The target is the ABC transporter ATP-binding/permease protein of Mucisphaera calidilacus, possibly just one domain of it.

Target sequence: MQISLMMVKADGSRREFPVEGQRVVVGRAGGCDLRIPVASVSRRHCLIEVSDDGLRLRDLGSSNGTFRNGTRVEEATLDAGDHIEIGPVTFRVLVNGQPDDGQPVITVIPQDQHATSGNDLKA

Starting binder: SMTLTEKMYDVLLEPVIEPIKKRGTYTKESFKEVYKEFGYDLDQFEDFYAFFLKNRKKFLGDDQ

This is the structural model for those sequences.
Amino acid sequence: MQISLMMVKADGSRREFPVEGQRVVVGRAGGCDLRIPVASVSRRHCLIEVSDDGLRLRDLGSSNGTFRNGTRVEEATLDAGDHIEIGPVTFRVLVNGQPDDGQPVITVIPQDQHATSGNDLKA
Amino acid sequence: SMTLTEKMYDVLLEPVIEPIKKRGTYTKESFKEVYKEFGYDLDQFEDFYAFFLKNRKKFLGDDQ
């Protein structure tokens, strides 16, 4: 089972984060496998686990929560096409390269606080 | 082959480059100011800046 996290930036470009191991710790602090260095992301925010039985998401006691398809979760099974929200970053889950033709969720990355306008869903 | 963190830093660094160029100086302090303006966490700045330096030619080109 090949897992990737896909991000779509505001300009429509896609960035894919291949999950190579069985555990991905997400957070802003050193020691995390995927670091997101923004204040709204906890030092150890969530854990993504890959097994033969599937993909699981677990919140690690984050301050702002971990969201699956818009719903705050403590633990959840992840399926292809699900959206994971961690602070300002939203990933779409790809399993064996699918889904490939759905509407992606756009991640709002701060570009310049003085120039960014109207896109405050994640901030 | 980049790590997951390096891929994330690459994404987060992209929008930072133009504001840095507009300031006209590429000092660590001017980089830090732009980094803070983007709301990035200051505790992680040194690691982020080290990533930028390692990849300086990619983001700024051959101009030193």

Every structure and binding change here is a computed prediction rather than a laboratory observation.

## Trial 1: Lys7

Problem: Is swapping the binder's Lys7 to Trp predicted to help binding, hinder it, or neither?

Solution: A large hindrance. Lys7, in the first helix, lies against the target's Phe17 and Pro18. The variant cannot be placed reliably on the target, perhaps because a rigid ring fits worse than a slender, flexible chain.

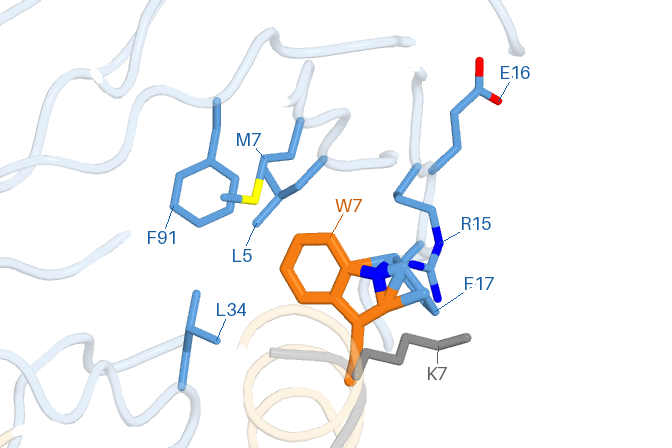
Lys7 to Trp near the target's Arg15, Glu16 and Phe17, with the old side chain gray, the new one orange and target residues blue. These views use one predicted model apiece and draw its polar contacts as dashes; the text goes by what most predictions agree on, which may be fewer bonds.

## Trial 2: Pro15

Problem: Does Pro15 to Ile reduce predicted affinity?

Solution: Yes, it does. This first-helix proline touches the target's Gln111, and isoleucine reaches Ile109 as well. However, the binder's Lys58 now approaches the target's Arg15, and repulsion may offset the added contact.

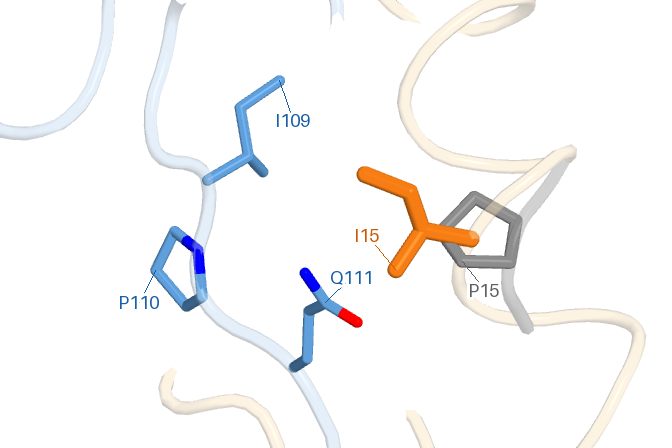
Pro15 to Ile beside the target's Ile109, Pro110 and Gln111.

## Trial 3: Thr5 and Glu14

Problem: With Thr5 to Gln and Glu14 to Ala, is the variant expected to bind more tightly or more loosely than the running best?

Solution: More loosely. Gln5 still touches the target's Arg35 but loses threonine's hydrogen bonds to the backbone of Asp33 and Arg35. Ala14 gives up salt bridges to the target's Lys9 and Arg15, and the binder shifts position. Either loss could be responsible.

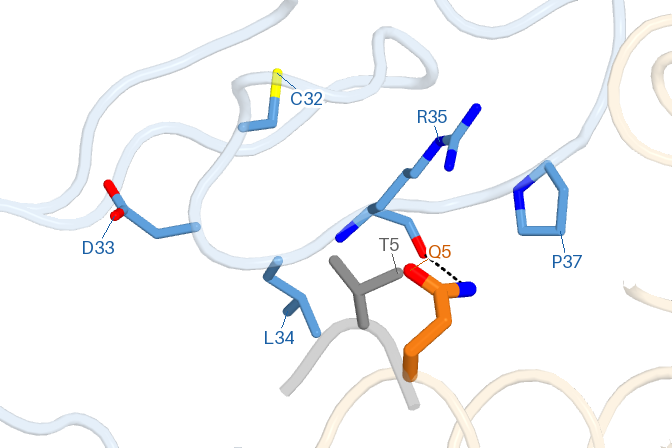
Thr5 to Gln beside the target's Asp33, Leu34 and Arg35.

## Trial 4: Lys7

Problem: What is the predicted verdict on Lys7 to Phe?

Solution: A large hindrance. The ring keeps lysine's contacts with the target's Phe17 and Pro18 and adds Arg15, but the binder's Leu12 and Phe38 lose their hold on the target's Ile109 to Gln111 stretch. As with tryptophan, an aromatic ring seems hard to accommodate.

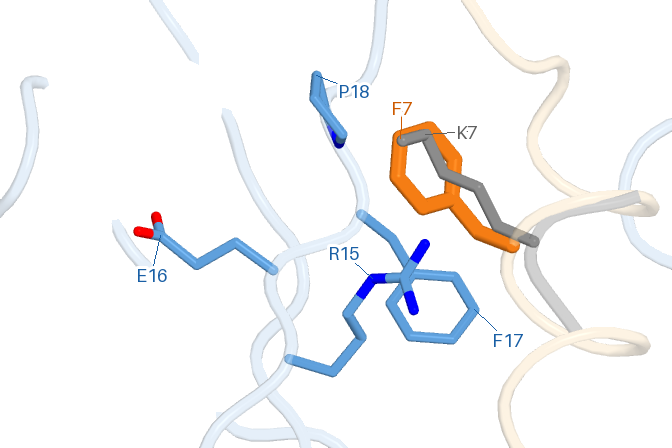
Lys7 to Phe against the target's Arg15, Phe17 and Pro18.

## Trial 5: Met8 and Glu14

Problem: Do Met8 to Gly and Glu14 to Asn lower modelled affinity?

Solution: Yes, sharply, and no dependable bound arrangement emerges. Met8 fills a hydrophobic pocket formed by the target's Met7, Phe17, Leu34, Ile36, Val89 and Phe91. Glycine would leave it empty, while asparagine lacks the charge for Glu14's salt bridges. Both may contribute.

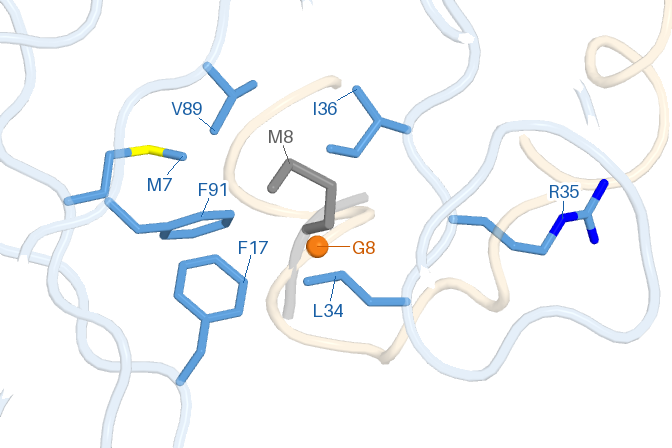
Met8 to Gly, with the variant laid onto the earlier pose, among the target's Met7, Phe17, Leu34, Ile36, Val89 and Phe91.

## Trial 6: Leu4 and Glu37

Problem: Should Leu4 to Pro with Glu37 to Arg tighten or loosen predicted binding?

Solution: Loosen it greatly. Leu4 rests on the target's Phe17, Val24 and Leu34, whereas proline reaches only Leu34. In the second helix, Arg37 turns a repulsion with the target's Asp112 into a salt bridge. The lost hydrophobic contact plausibly outweighs that gain.

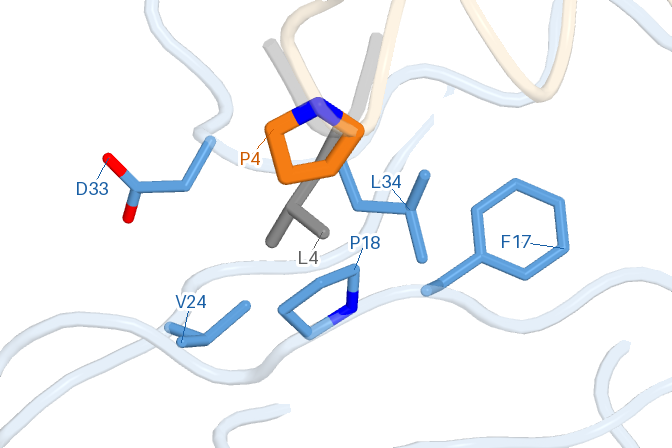
Leu4 to Pro near the target's Phe17, Val24 and Leu34.

## Trial 7: Tyr35

Problem: Is Tyr35 to Val a computed help, a hindrance, or neither?

Solution: A hindrance. This second-helix tyrosine only grazes the target's Pro37, and valine makes no lasting contact. The binder's Phe38 also leaves the target's Pro110, so the tyrosine may help position its neighbors.

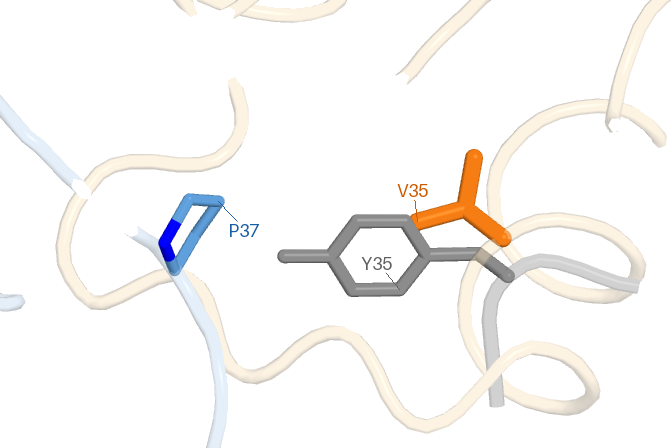
Tyr35 to Val near the target's Pro37.

## Trial 8: Glu14 and Pro15

Problem: Do Glu14 to Ala and Pro15 to Val reduce expected affinity?

Solution: Yes, greatly. The salt bridges to the target's Lys9 and Arg15 disappear, as does the contact with Gln111, and the binder's Lys58 again nears the target's Arg15. Every variant lacking Glu14 has fared worse, though each carries a second swap.

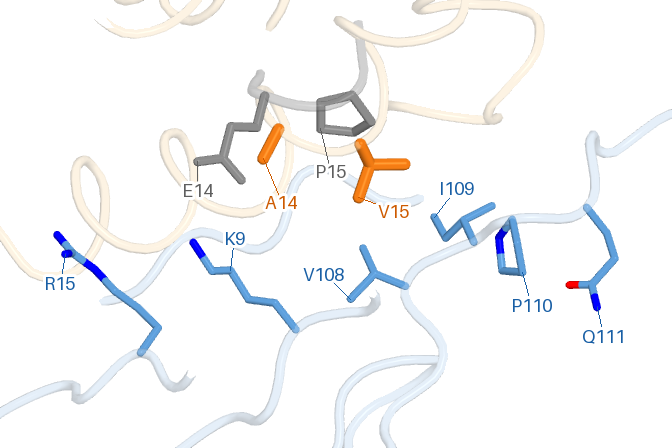
Pro15 to Val and Glu14 to Ala near the target's Lys9, Arg15 and Gln111.

## Trial 9: Met8 and Glu37

Problem: With Met8 to Ile and Glu37 to Leu, is modelled binding tighter or looser?

Solution: Far looser, with no trustworthy placement on the target. Leu37 removes the negative charge near the target's Asp112, which seems harmless. Suspicion falls on Ile8, since a shorter, branched chain may not reach into the pocket as methionine does.

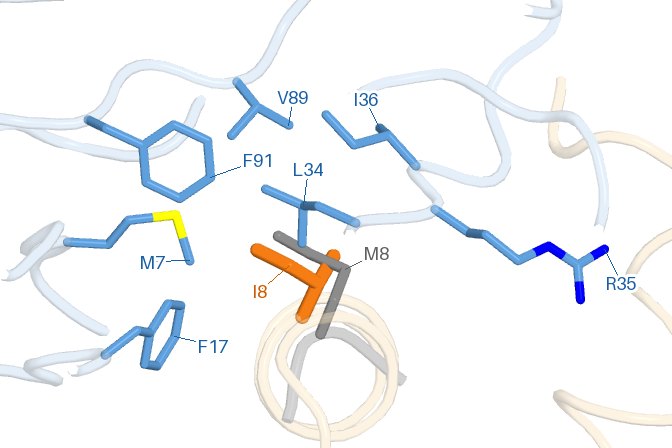
Met8 to Ile among the target's Met7, Phe17, Leu34, Ile36, Val89 and Phe91.

## Trial 10: Gly39

Problem: What is the predicted verdict on Gly39 to Ser: help or hindrance?

Solution: Neither, really. This loop glycine brushes the target's Val38 and Ala39. With serine, a hydrogen bond forms to Ala39, but it joins two backbones and needs no particular side chain. The swap is not kept.

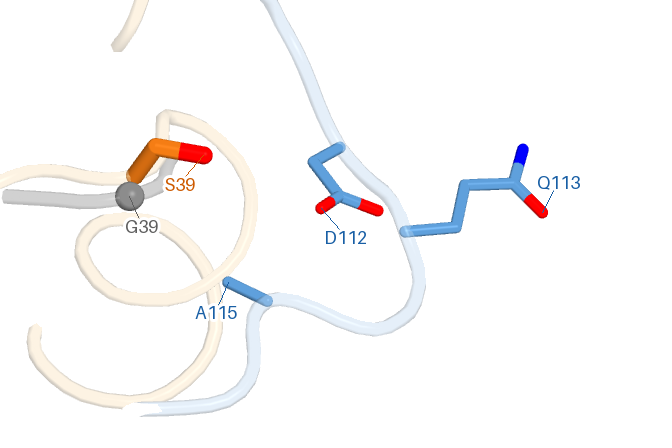
Gly39 to Ser near the target's Asp112, Gln113 and Ala115.

## Trial 11: Tyr9

Problem: Does Tyr9 to Phe reduce predicted affinity?

Solution: No, it raises it, and this variant becomes the running best. Tyr9, in the first helix, leans on the target's Pro37, while phenylalanine lies against Arg35 too. Without its hydroxyl, the ring may settle more snugly between them.

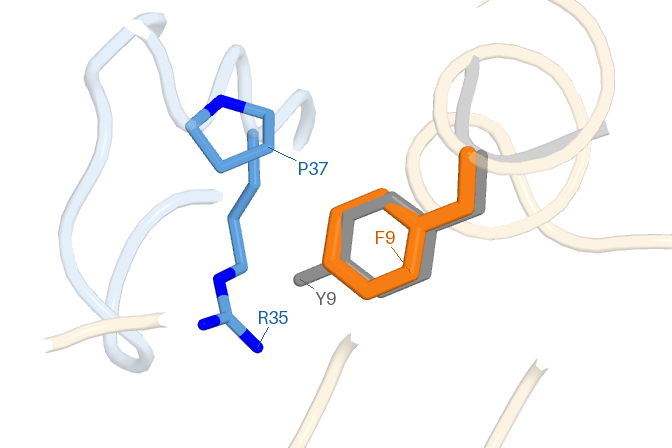
Tyr9 to Phe against the target's Arg35 and Pro37.

## Trial 12: Arg23

Problem: Is the Arg23 to Thr variant expected to bind more tightly or more loosely than the running best?

Solution: Neither; it does about as well. At this first-helix position, neither side chain holds any contact with the target. Arg23 stays.

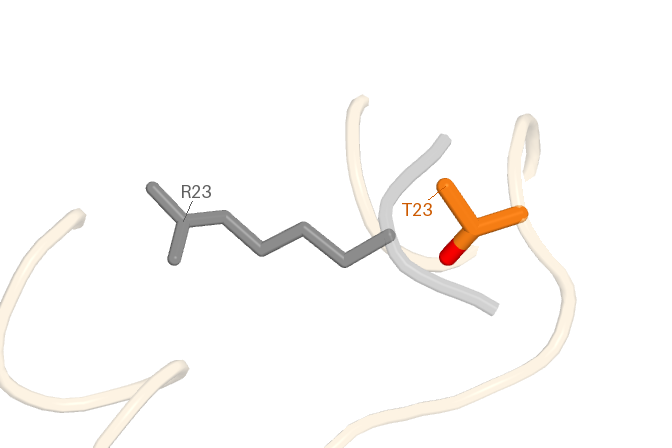
Arg23 to Thr, with the old binder laid onto the new pose and no target residue close enough to draw.

## Trial 13: Thr25 and Glu33

Problem: Are Thr25 to Tyr and Glu33 to Trp a predicted help, a hindrance, or neither?

Solution: A hindrance. Position 25 is in a loop and position 33 in the second helix. Neither engages the target steadily before or after, so the contacts do not explain the result.

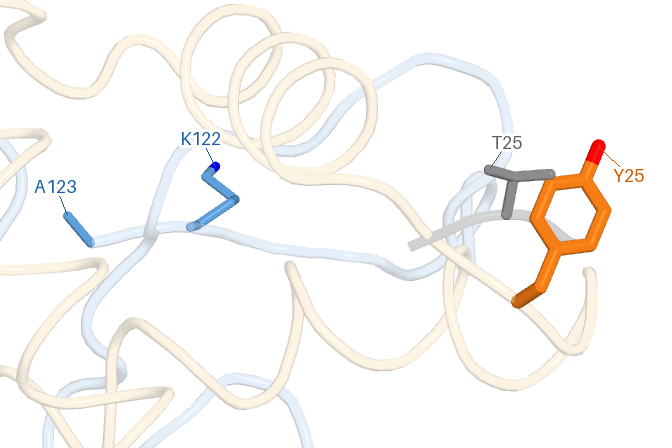
Thr25 to Tyr, with the target's Lys122 and Ala123.

## Trial 14: Phe38 and Gln44

Problem: Do Phe38 to Lys and Gln44 to Glu lower computed affinity?

Solution: No, they raise it, and both join Phe9 in the running best. Lys38 gives up phenylalanine's contact with the target's Gln111. In the third helix, Gln44 touches the target's Arg28 and Pro37 and hydrogen bonds to Arg35. Glutamate keeps that packing and forms salt bridges with both arginines, while the binder's Asp43 also pairs with Arg28. Charge matching is a likely explanation, but neither swap is tested alone.

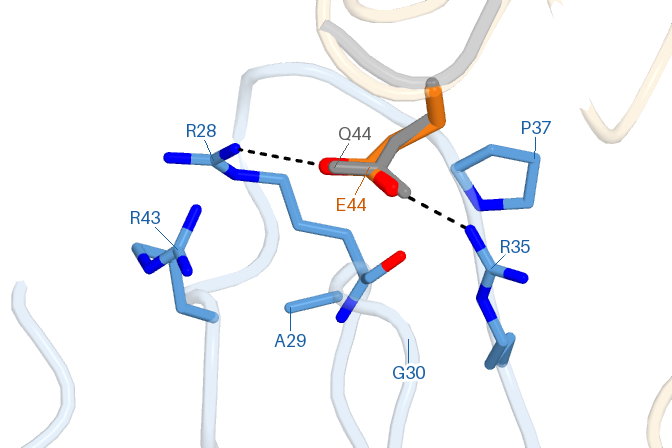
Gln44 to Glu among the target's Arg28, Arg35 and Pro37.

## Trial 15: Leu12 and Pro15

Problem: With Leu12 to Val and Pro15 to Ile, is predicted binding tighter or looser than for the running best?

Solution: About the same. Valine keeps leucine's contact with the target's Pro37, and Ile15 reaches Ile109 and Gln111, which proline no longer holds. The Lys58 repulsion of trial 2 does not appear, perhaps explaining the milder outcome. Neither swap is kept.

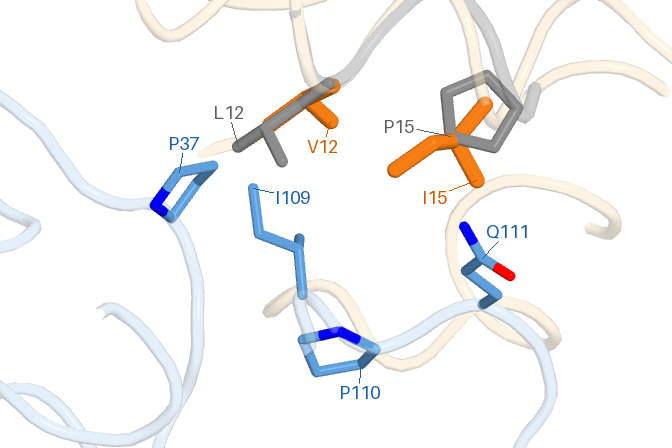
Leu12 to Val and Pro15 to Ile near the target's Pro37, Ile109 and Gln111, with the old binder laid onto the new pose.

## Trial 16: Phe9 and Pro19

Problem: Are Phe9 to Tyr and Pro19 to Glu expected to help or hinder?

Solution: Neither, so the running best stands. Tyrosine keeps the packing on the target's Arg35 and Pro37 and adds a hydrogen bond to Arg35, while the binder's Asp43 loses its salt bridge. Position 19 stays clear of the target. Phenylalanine's earlier advantage may therefore depend on context.

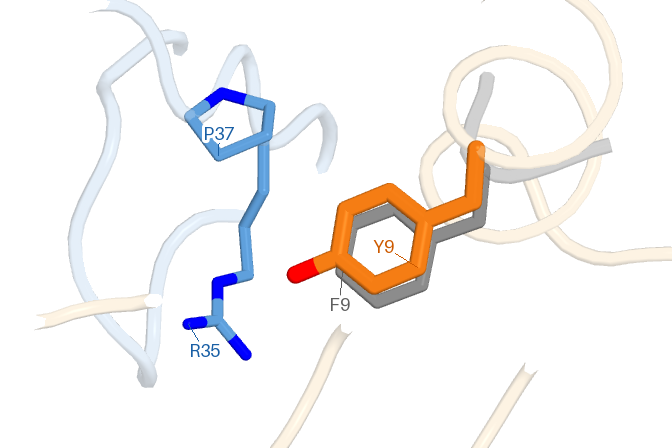
Phe9 to Tyr against the target's Arg35 and Pro37.

## Trial 17: Val16 and Tyr35

Problem: Do Val16 to Ile and Tyr35 to Phe reduce modelled affinity?

Solution: Yes, they do. Position 16 makes no lasting target contact, and either ring at 35 only skims the target's Pro37. The binder's Asp43 loses its bridge to the target's Arg28, but that also happens harmlessly in trial 16, so the cause is unclear.

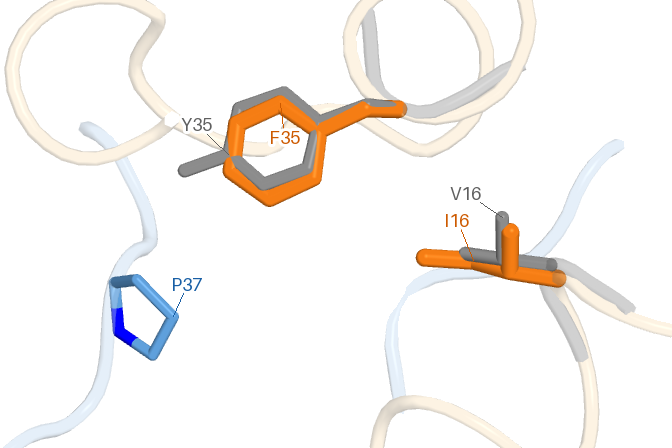
Tyr35 to Phe and Val16 to Ile with the target's Pro37, the old binder laid onto the new pose.

## Trial 18: Lys7 and Phe9

Problem: Should Lys7 to Arg with Phe9 to Asp tighten or loosen predicted binding?

Solution: Loosen it greatly. Arg7 keeps lysine's contacts and hydrogen bonds to the backbone of the target's Glu16. Asp9 forms a salt bridge with the target's Arg35 but abandons the ring's packing on Arg35 and Pro37. The new polar bonds apparently cannot make up for the lost ring, the larger side chain at 7, or both.

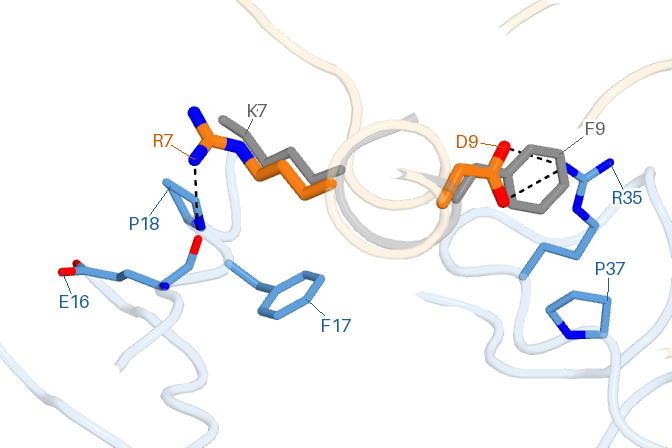
Lys7 to Arg and Phe9 to Asp near the target's Glu16, Phe17, Arg35 and Pro37.

## What the predictions favor

The best design overall comes from trial 14 and carries Tyr9 to Phe, Phe38 to Lys and Gln44 to Glu. Its interface is modelled with confidence, and it is predicted to bind far better than the starting binder.

Final binder: SMTLTEKMFDVLLEPVIEPIKKRGTYTKESFKEVYKEKGYDLDEFEDFYAFFLKNRKKFLGDDQ

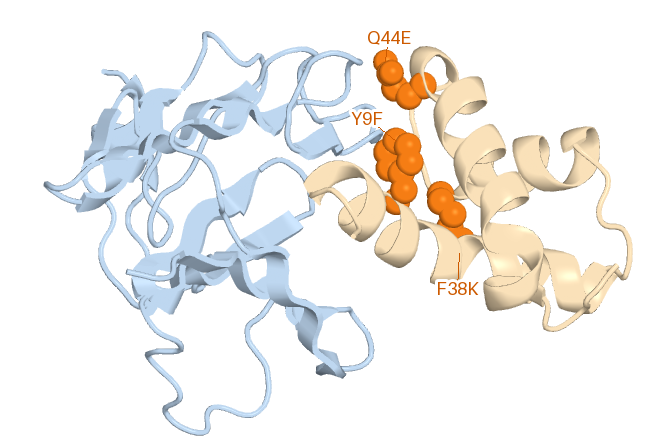
The final complex, with the target pale blue, the binder pale orange and the changed side chains as orange spheres.

The predictions favor a first helix with Met8 in the target's hydrophobic pocket, Leu4 beside it, and lysine at 7 along the target's Phe17 and Pro18. Position 9 suits an aromatic ring against the target's Arg35 and Pro37, while Thr5 bonds to the nearby target backbone.

Around this core, they favor acidic side chains facing the target's positive charges: the binder's Asp10 toward Arg15, Glu14 toward Lys9 and Arg15, and Asp41, Asp43, Glu44 and Asp47 toward Arg28 and Arg35.

They disfavor rings at 7 and replacing Tyr35. On the evidence of paired swaps, they also disfavor shortening Leu4 or Met8, removing Glu14's charge, and trading the ring at 9 for an acid. This target appears to reward salt bridges most when the packing around them is preserved.